Antibody Fv variants against a thiamine-binding protein domain

The target is the thiamine-binding protein domain-containing protein from saccharomyceta.

Target sequence: MVCTLPCLADVCVIPIGTGSASVSDEVTLVTRLAQQSPLHTVLHSAGTTIEGPWNEVMELIGQFHEALHKSGVVRIQSDIRVGTRTDKSQSPEDKVNIVKKKLAQAQNE

Starting Fv, with heavy (H:) and light (L:) chains each numbered sequentially: VH: EVQLVQSGAEVKKPGSSVKVSCKASGGTLNNDAVSWVRQAPGQGLEWMGGIVFIVAITNYAQKFQGRVTITADESTSTAYMELSSLRSEDTAVYYCARRDTLLSAFASWGQGTLVTVSS VL: NFMLTQPHSVSESPGKTVTISCTRSSGEGVLYYVYWYQQRPGSAPTTVIYRNDERLSGVPDRFSGSIDSSSNSASLTISGLKTEDEADYYCQSHIFKLKSRVFGGGTKLTVL

Structure prediction before any mutation:
Amino acid sequence: MVCTLPCLADVCVIPIGTGSASVSDEVTLVTRLAQQSPLHTVLHSAGTTIEGPWNEVMELIGQFHEALHKSGVVRIQSDIRVGTRTDKSQSPEDKVNIVKKKLAQAQNE
Amino acid sequence: EVQLVQSGAEVKKPGSSVKVSCKASGGTLNNDAVSWVRQAPGQGLEWMGGIVFIVAITNYAQKFQGRVTITADESTSTAYMELSSLRSEDTAVYYCARRDTLLSAFASWGQGTLVTVSS
Amino acid sequence: NFMLTQPHSVSESPGKTVTISCTRSSGEGVLYYVYWYQQRPGSAPTTVIYRNDERLSGVPDRFSGSIDSSSNSASLTISGLKTEDEADYYCQSHIFKLKSRVFGGGTKLTVL
Repeated sequence: MVCTLPCLADVCVIPIGTGSASVSDEVTLVTRLAQQSPLHTVLHSAGTTIEGPWNEVMELIGQFHEALHKSGVVRIQSDIRVGTRTDKSQSPEDKVNIVKKKLAQAQNE
Repeated sequence: EVQLVQSGAEVKKPGSSVKVSCKASGGTLNNDAVSWVRQAPGQGLEWMGGIVFIVAITNYAQKFQGRVTITADESTSTAYMELSSLRSEDTAVYYCARRDTLLSAFASWGQGTLVTVSS
Repeated sequence: NFMLTQPHSVSESPGKTVTISCTRSSGEGVLYYVYWYQQRPGSAPTTVIYRNDERLSGVPDRFSGSIDSSSNSASLTISGLKTEDEADYYCQSHIFKLKSRVFGGGTKLTVL
């Protein structure tokens, strides 16, 4: 049985042993893969946030690793934070919108 | 706002090919995907395929696999759809639609291009 | 592969509320990311709802979308109907395995 639980994942892909301090090529490749995906994705300074069914989100993360290995990266570590909730839908934008709303309320008070 | 302008109507014979263009004005398509959607007279909408513009990655509906080719020209901000081996059933209005990658939604649609396939 | 089924037509009076359903056929996967489009006669479609329940900028708040994953169905609800709402409405979703999009058959809304 395939898990289709709606989830929000924040992923930081960490290439190991590349010999370069720069990861811009690796971020670019991951970003291109995210752009071709039908999943809702948002690139930000600390990684990529992905929203969708659990199995599809995890498949996309797997594709990040697979593509980087094919490009010559020998070892990859990813930090993945996954959240789920059943009381309402969520999106990457919801986290930012909640903070903006609270900042606006504090300014008016 | 990005507007999509499509090439003009075409009349084609069965067995031939048609290539429809979709050019962005008032901006660029570099951060977007372009889909092609057709509508036969009196019928509903049918997704044909799409391209992620800057990386030129394509996906095609199973029905059109092998007959449709979608391409992009970044330098002119133009997407193309070519449909080969035309039949009378391919008579339709062909739309391009810009998918904003942030919204994952068709943010704008072209005006449509009528392709008529008749002998 | 799956299909999206919509009622062929619906009608209702101005000022009333109408709901248009969009139901996934049996098969692989679940209904996820539903979009709604409006098409007036002779015009290109326009996007009304994206990702289940989000209104595109400029769409009146009397348009709302919902999804019920347990019944594999989605709905477009239009309250306070106006004669200008008379149009064809299409739902659309993804077939993730095929990286494809599929449209419902469309619903003709008549405002009497």

All structures and binding effects described here are computed estimates, and it would take experiments to confirm them.

The first candidate, L:Y33L/L:D53G, is predicted to destabilize the complex relative to the start. L:Tyr33 in CDR-L1 lies against target Leu39, His40 and Glu51 and hydrogen-bonds to the latter two, whereas L:Asp53 in CDR-L2 only grazes target Ser89. The variant has no reliable bound model, but losing the aromatic ring seems the likelier cost.

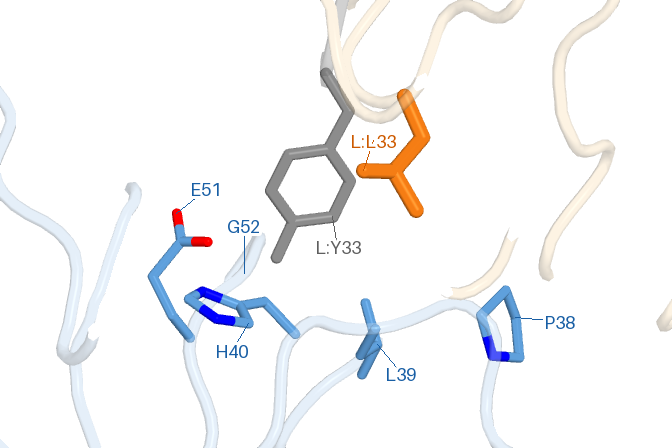
L:Y33L beside target Leu39, His40 and Glu51, with the old side chain gray, the new one orange and target residues blue. Dashes in these pictures mark polar contacts in a single prediction; the description keeps to bonds found in a majority of the models.

L:Y32F/L:R51S comes out behind the start in the prediction. L:Tyr32 in CDR-L1 covers target Pro6 and the Glu51–Pro53 strand, hydrogen-bonding to Glu51. L:Arg51 in CDR-L2 hydrogen-bonds to target His40 and forms a salt bridge with Glu93. The new geometry is uncertain, and either missing polar group could be responsible.

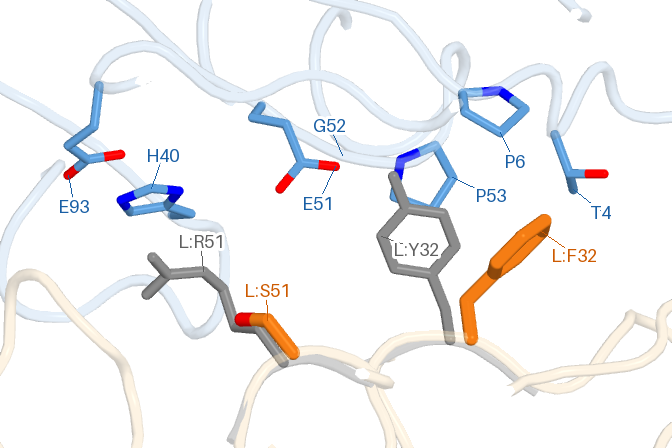
L:Y32F/L:R51S overlaid on the earlier pose, near target His40, Glu51 and Glu93.

With H:V52A/L:H94N, the complex is predicted to be less stable. H:Val52 in CDR-H2 rests on Gln35 and Gln36 of a target helix, and L:His94 in CDR-L3 meets target Pro38. Smaller side chains may loosen both patches, though the variant cannot be placed well enough to tell.

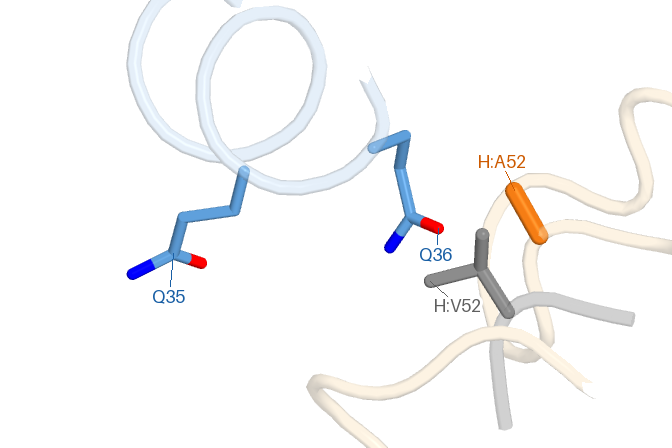
H:V52A beside target Gln35 and Gln36.

L:Y32F/L:Y33R falls behind in the prediction, leaving the start as the best design so far. Both tyrosine hydroxyls near target Glu51 are removed, and no dependable pose emerges. Arginine could in principle pair with that glutamate, but its flexible chain may be a poor substitute for a flat ring against the strands.

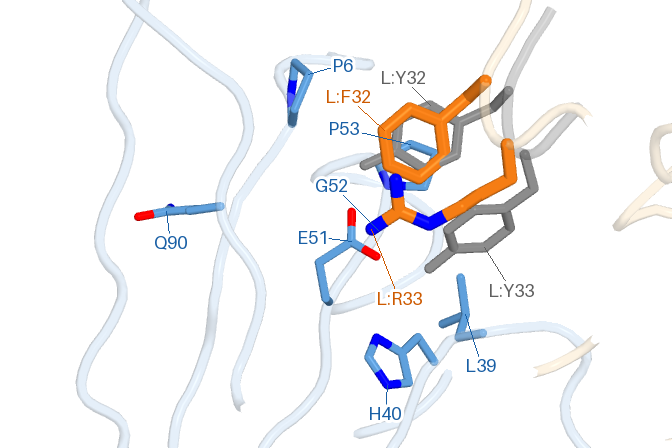
L:Y32F/L:Y33R overlaid on the earlier pose, near target His40, Glu51 and Pro53.

H:I57K/H:L102Q/L:Y33F is predicted to stabilize the complex and becomes the best design so far. L:Phe33 gives up the tyrosine's hydrogen bonds but still contacts target Leu39, His40 and Glu51, and adds Gly52. The ring may therefore matter more than its hydroxyl. H:Lys57 in CDR-H2 meets target Gln36 as isoleucine did, and H:Gln102 in CDR-H3, like leucine, only brushes target His40 and Glu93. This candidate alone cannot divide the credit.

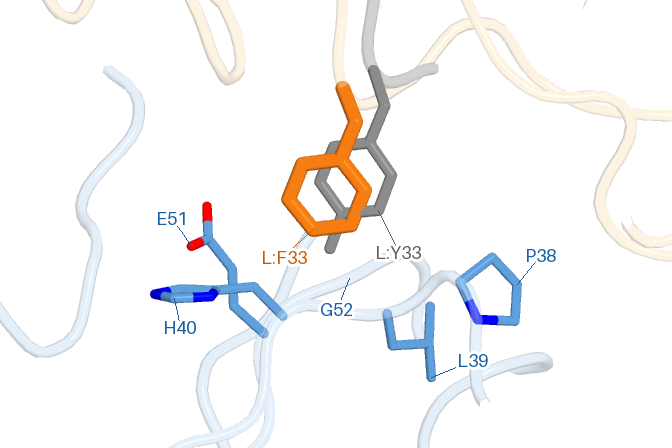
L:Y33F beside target Leu39, His40, Glu51 and Gly52.

On that background, L:R51M/L:E54Y/L:F96M comes out far behind in the prediction, without a trustworthy pose. Methionine cannot keep the salt bridges that L:Arg51 now makes with target Glu51 and Glu93. CDR-L3 also loses the L:Phe96 ring, which lay against target Pro38, Leu39, Pro53 and Glu56. Any relief from removing the charge of L:Glu54 near target Asp94 appears to be outweighed.

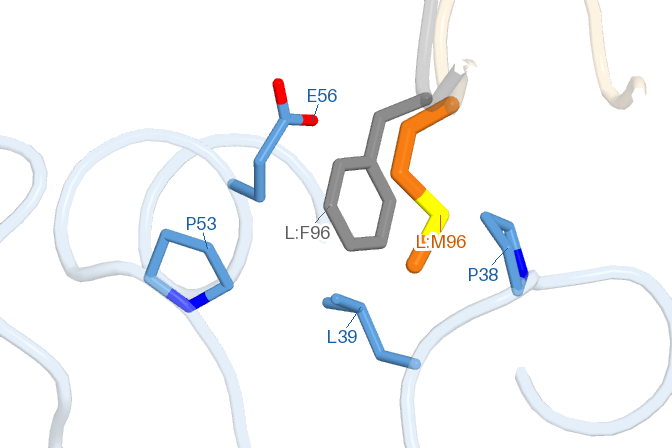
L:F96M overlaid on the earlier pose, near target Pro38, Leu39, Pro53 and Glu56.

L:F33H/L:R51Y is predicted to destabilize the complex greatly. Histidine offers a smaller, more polar ring where L:Phe33 met target Leu39, His40, Glu51 and Gly52, and tyrosine lacks the charge that paired L:Arg51 with two target glutamates. Either could account for the result, as the new contacts remain unresolved.

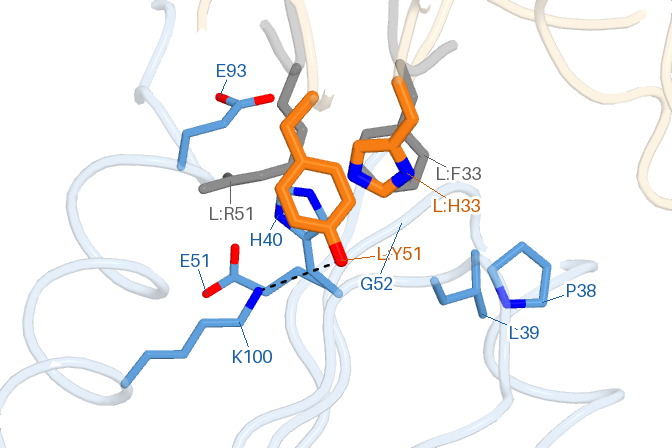
L:F33H/L:R51Y beside target Leu39, His40, Glu51 and Glu93.

The prediction puts L:Y32V/L:F33R far behind the best design so far. Together these two rings span target Pro6, Leu39, His40 and Glu51–Pro53. A short branched valine and a charged arginine probably cannot cover that surface, and the model finds no convincing placement.

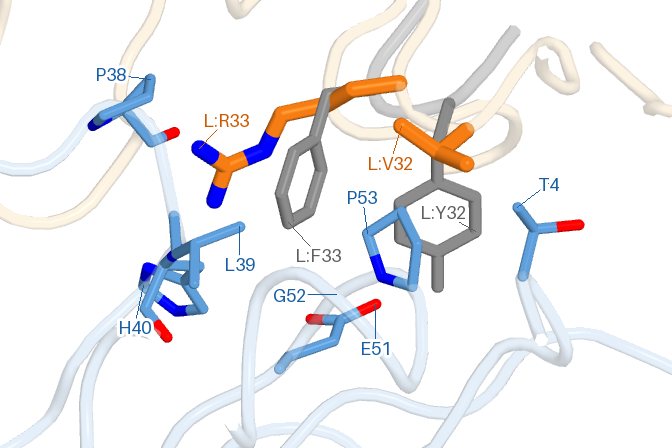
L:Y32V/L:F33R overlaid on the earlier pose, near target Leu39, His40, Glu51 and Pro53.

For H:S104D/L:Y32L/L:F96G, the predicted destabilization is large. H:Ser104 in CDR-H3 hydrogen-bonded to target His40, and aspartate introduces a charge there. Meanwhile the light chain loses two rings that both touched target Pro53. With three contacts disturbed and no reliable structure, the cost cannot be assigned to one.

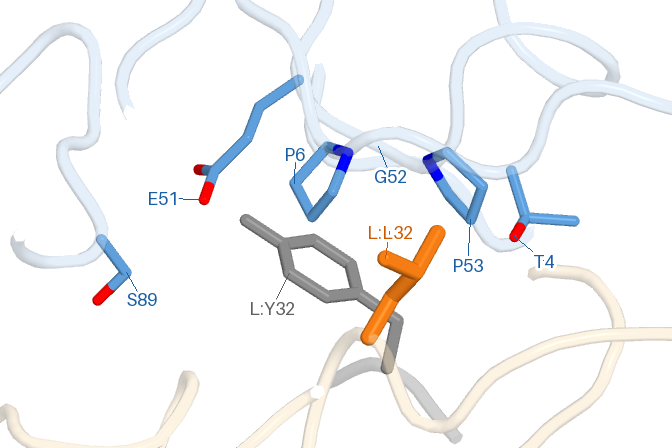
L:Y32L overlaid on the earlier pose, near target Pro6, Glu51, Gly52 and Pro53.

L:F33Y/L:L56M comes out behind in the prediction. The restored tyrosine regains its hydrogen bonds to target His40 and Glu51 but loses the Gly52 contact. Neither L:Leu56 nor L:Met56 in CDR-L2 touches the target consistently, which points to a preference for L:Phe33. Burying a hydroxyl means stripping away its water, and these hydrogen bonds may not repay that cost.

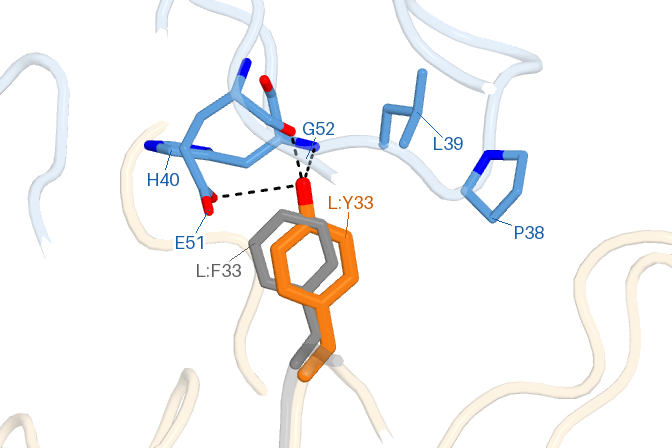
L:F33Y beside target Leu39, His40, Glu51 and Gly52.

H:Q102L/L:Y32N is predicted to destabilize the complex severely, and its pose is uncertain. The heavy-chain mutation restores the starting residue at a marginal contact with target His40 and Glu93. Suspicion therefore falls on L:Asn32, which is polar but probably too short to replace tyrosine across target Pro6 and Glu51–Pro53.

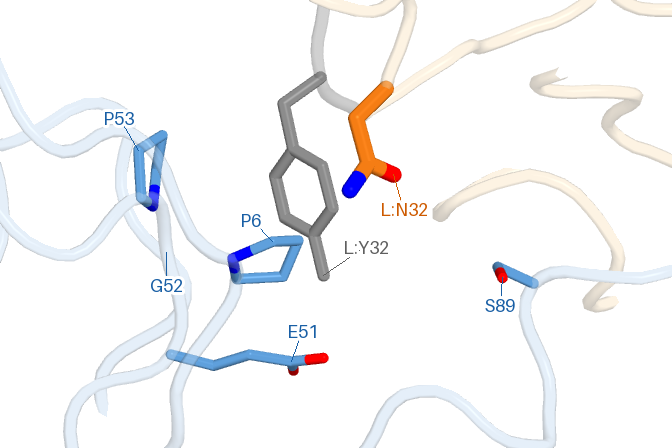
L:Y32N beside target Pro6, Glu51, Gly52 and Pro53.

H:S104N/L:H94S comes out ahead in the prediction, and both mutations are carried forward. Where serine hydrogen-bonded to target His40, H:Asn104 bonds to the backbone of Pro38 and Leu39, so the longer amide may hold this loop better. L:Ser94 keeps the histidine's contact with target Pro38, while nearby L:Phe96 trades target Pro53 for Glu59 and Leu60. Either mutation could contribute.

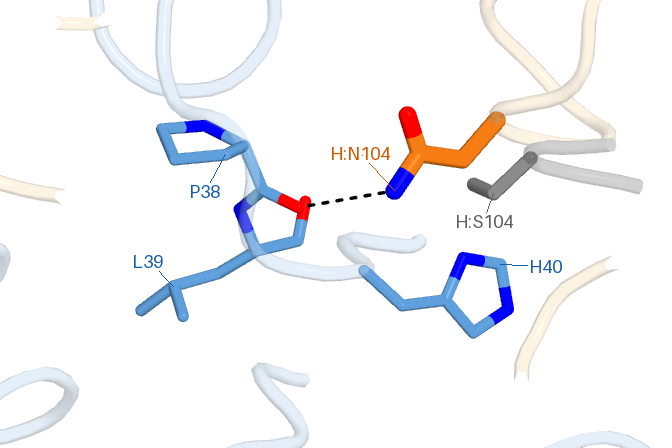
H:S104N beside target Pro38, Leu39 and His40.

H:V55F/L:E54K is predicted to stabilize the complex further and becomes the best design so far. In CDR-H2, valine reached only target Arg32, whereas H:Phe55 also covers Thr28, one helical turn away. H:Lys57 now meets Arg32 too. In CDR-L2, L:Lys54 only skims target Ser91 and Asp94, but it replaces a negative charge close to that aspartate. Broader packing and reduced repulsion are both plausible reasons.

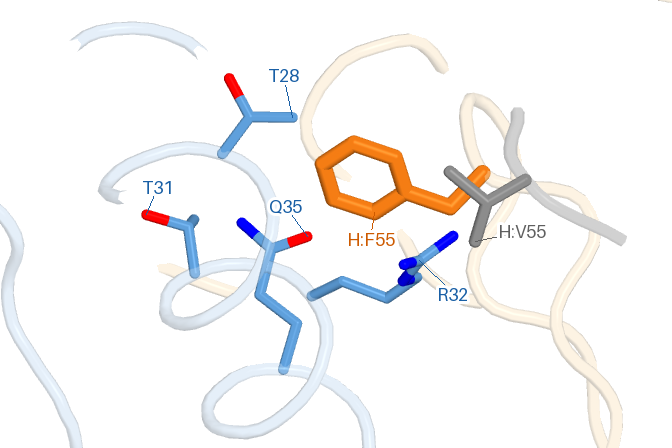
H:V55F beside target Thr28, Thr31, Arg32 and Gln35.

H:R99Q/L:Y32L lands far behind that design in the prediction. H:Arg99 in CDR-H3 hydrogen-bonded to the backbone of target Gln35, which the shorter glutamine may not reach. L:Leu32 lacks both the ring that covered target Pro6 and Pro53 and the hydroxyl for Glu51. No firm pose is available to distinguish these losses.

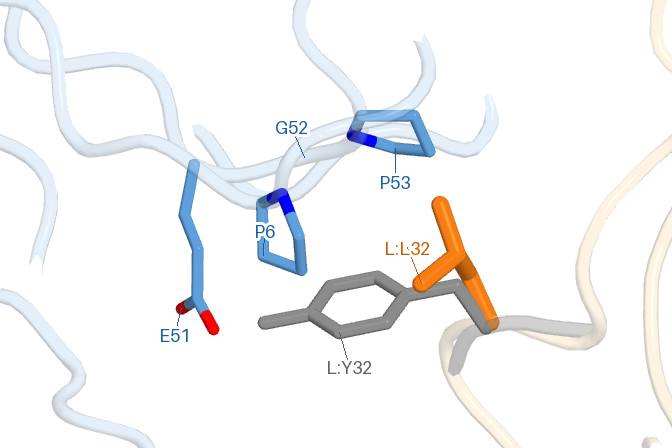
L:Y32L overlaid on the earlier pose, near target Pro6 and Glu51–Pro53.

H:F55I/H:R99G/L:V30S is predicted to destabilize the complex substantially. H:Ile55 keeps target Arg32 but exchanges Thr28 for Gln36, and H:Gly99 loses the bond to Gln35. In CDR-L1, L:Val30 lay against target Thr4 and Pro53, whereas serine hardly reaches Thr4. The unchanged H:Val52, H:Lys57 and H:Asn104 also lose contacts, suggesting a wider loosening of the heavy chain.

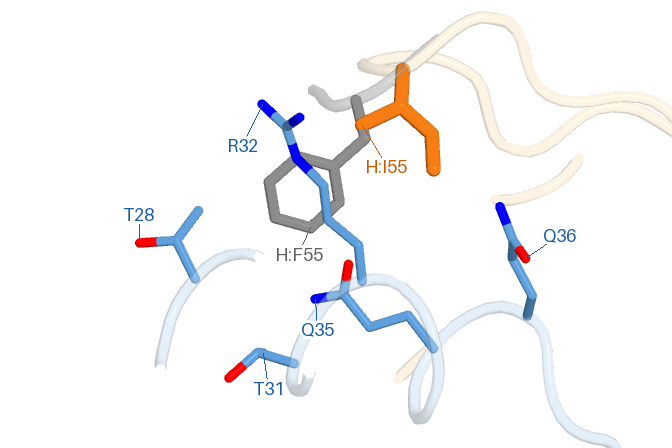
H:F55I beside target Thr28, Arg32 and Gln36.

H:K57V/L:F33Y/L:I95D comes out far behind in the prediction. H:Val57 retains contact with target Arg32 and Gln36, while L:Tyr33 gains a hydrogen bond to target Glu51 but loses Leu39 and Gly52. In CDR-L3, L:Asp95 gives up isoleucine's faint contact with target Pro38. Elsewhere, H:Asn59 gains hydrogen bonds to target Gln36 and H:Phe55 reaches target Thr31, but H:Val52, H:Thr101 and H:Asn104 lose contacts. This mixed picture does not readily explain so large a drop.

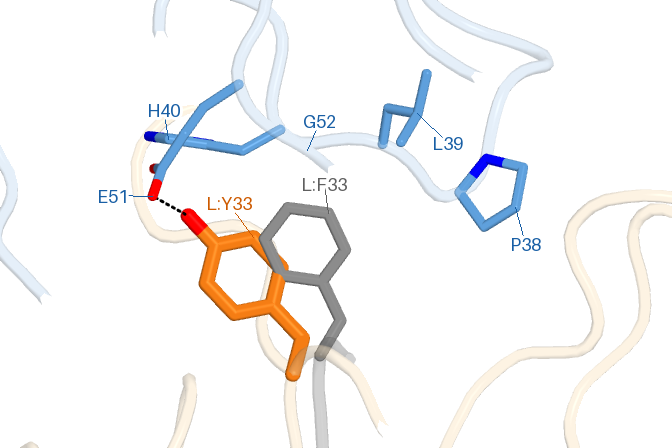
L:F33Y with target Pro38, Leu39, His40, Glu51 and Gly52.

H:F55L/H:R99G/H:L103F is predicted to destabilize the complex greatly. H:Leu55 leaves target Thr28 and Arg32 and only grazes Gln35, whose backbone loses its bond from H:Arg99. In CDR-H3, H:Phe103 swaps a glancing contact with target His40 for one with Gln35. Although H:Gln102 gains a hydrogen bond to target Thr41, H:Val52 comes off the helix and H:Asn104 loses its bond to target Pro38. The heavy chain appears to have slipped.

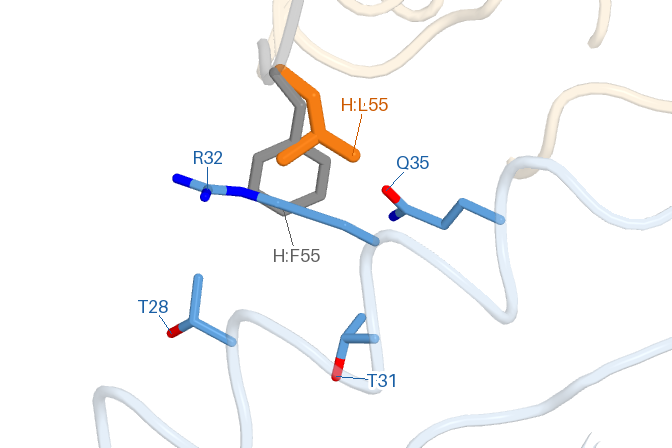
H:F55L beside target Thr28, Thr31, Arg32 and Gln35.

The best design overall carries H:V55F/H:I57K/H:L102Q/H:S104N and L:Y33F/L:E54K/L:H94S. It comes out far ahead of the start in the prediction, with a confidently modelled interface.

Final sequence: VH: EVQLVQSGAEVKKPGSSVKVSCKASGGTLNNDAVSWVRQAPGQGLEWMGGIVFIFAKTNYAQKFQGRVTITADESTSTAYMELSSLRSEDTAVYYCARRDTQLNAFASWGQGTLVTVSS VL: NFMLTQPHSVSESPGKTVTISCTRSSGEGVLYFVYWYQQRPGSAPTTVIYRNDKRLSGVPDRFSGSIDSSSNSASLTISGLKTEDEADYYCQSSIFKLKSRVFGGGTKLTVL

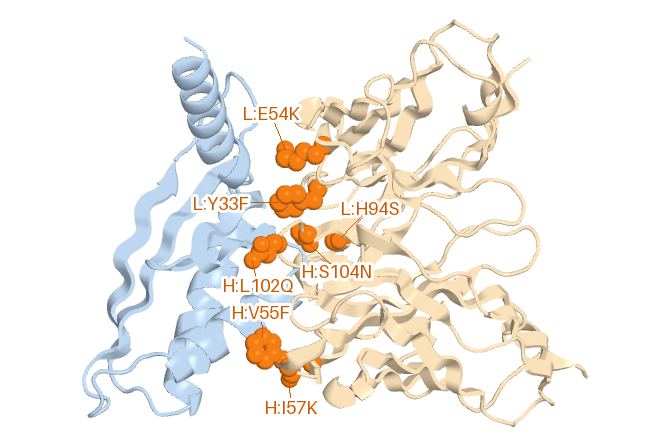
The final complex, with the target pale blue, the binder pale orange and side chains that differ from the start as orange spheres.

Against this target, the predictions favor aromatic light-chain residues over the strands and the adjoining loop: L:Tyr32 on target Pro6 and Glu51–Pro53, L:Phe33 on Leu39, His40, Glu51 and Gly52, and L:Phe96 on Pro38, Leu39, Glu56 and Glu59. They also favor positive charge facing the target's acidic residues, with L:Arg51 bridging Glu51 and Glu93 and L:Lys54 near Asp94.

On the heavy chain, they favor packing along the target's Thr28–Gln36 helix from H:Val52, the large ring of H:Phe55 and H:Lys57. Alongside these, the polar side chains of H:Arg99 and H:Asn104 are long enough to hydrogen-bond to the target backbone at Gln35, Pro38 and Leu39.

The predictions disfavor candidates that remove those rings, neutralize L:Arg51 or shorten H:Arg99. Extra hydrogen bonds are not automatically a gain, since phenylalanine appears preferable to tyrosine at light-chain position 33. Because every candidate combines mutations, each of these single-position preferences remains an inference.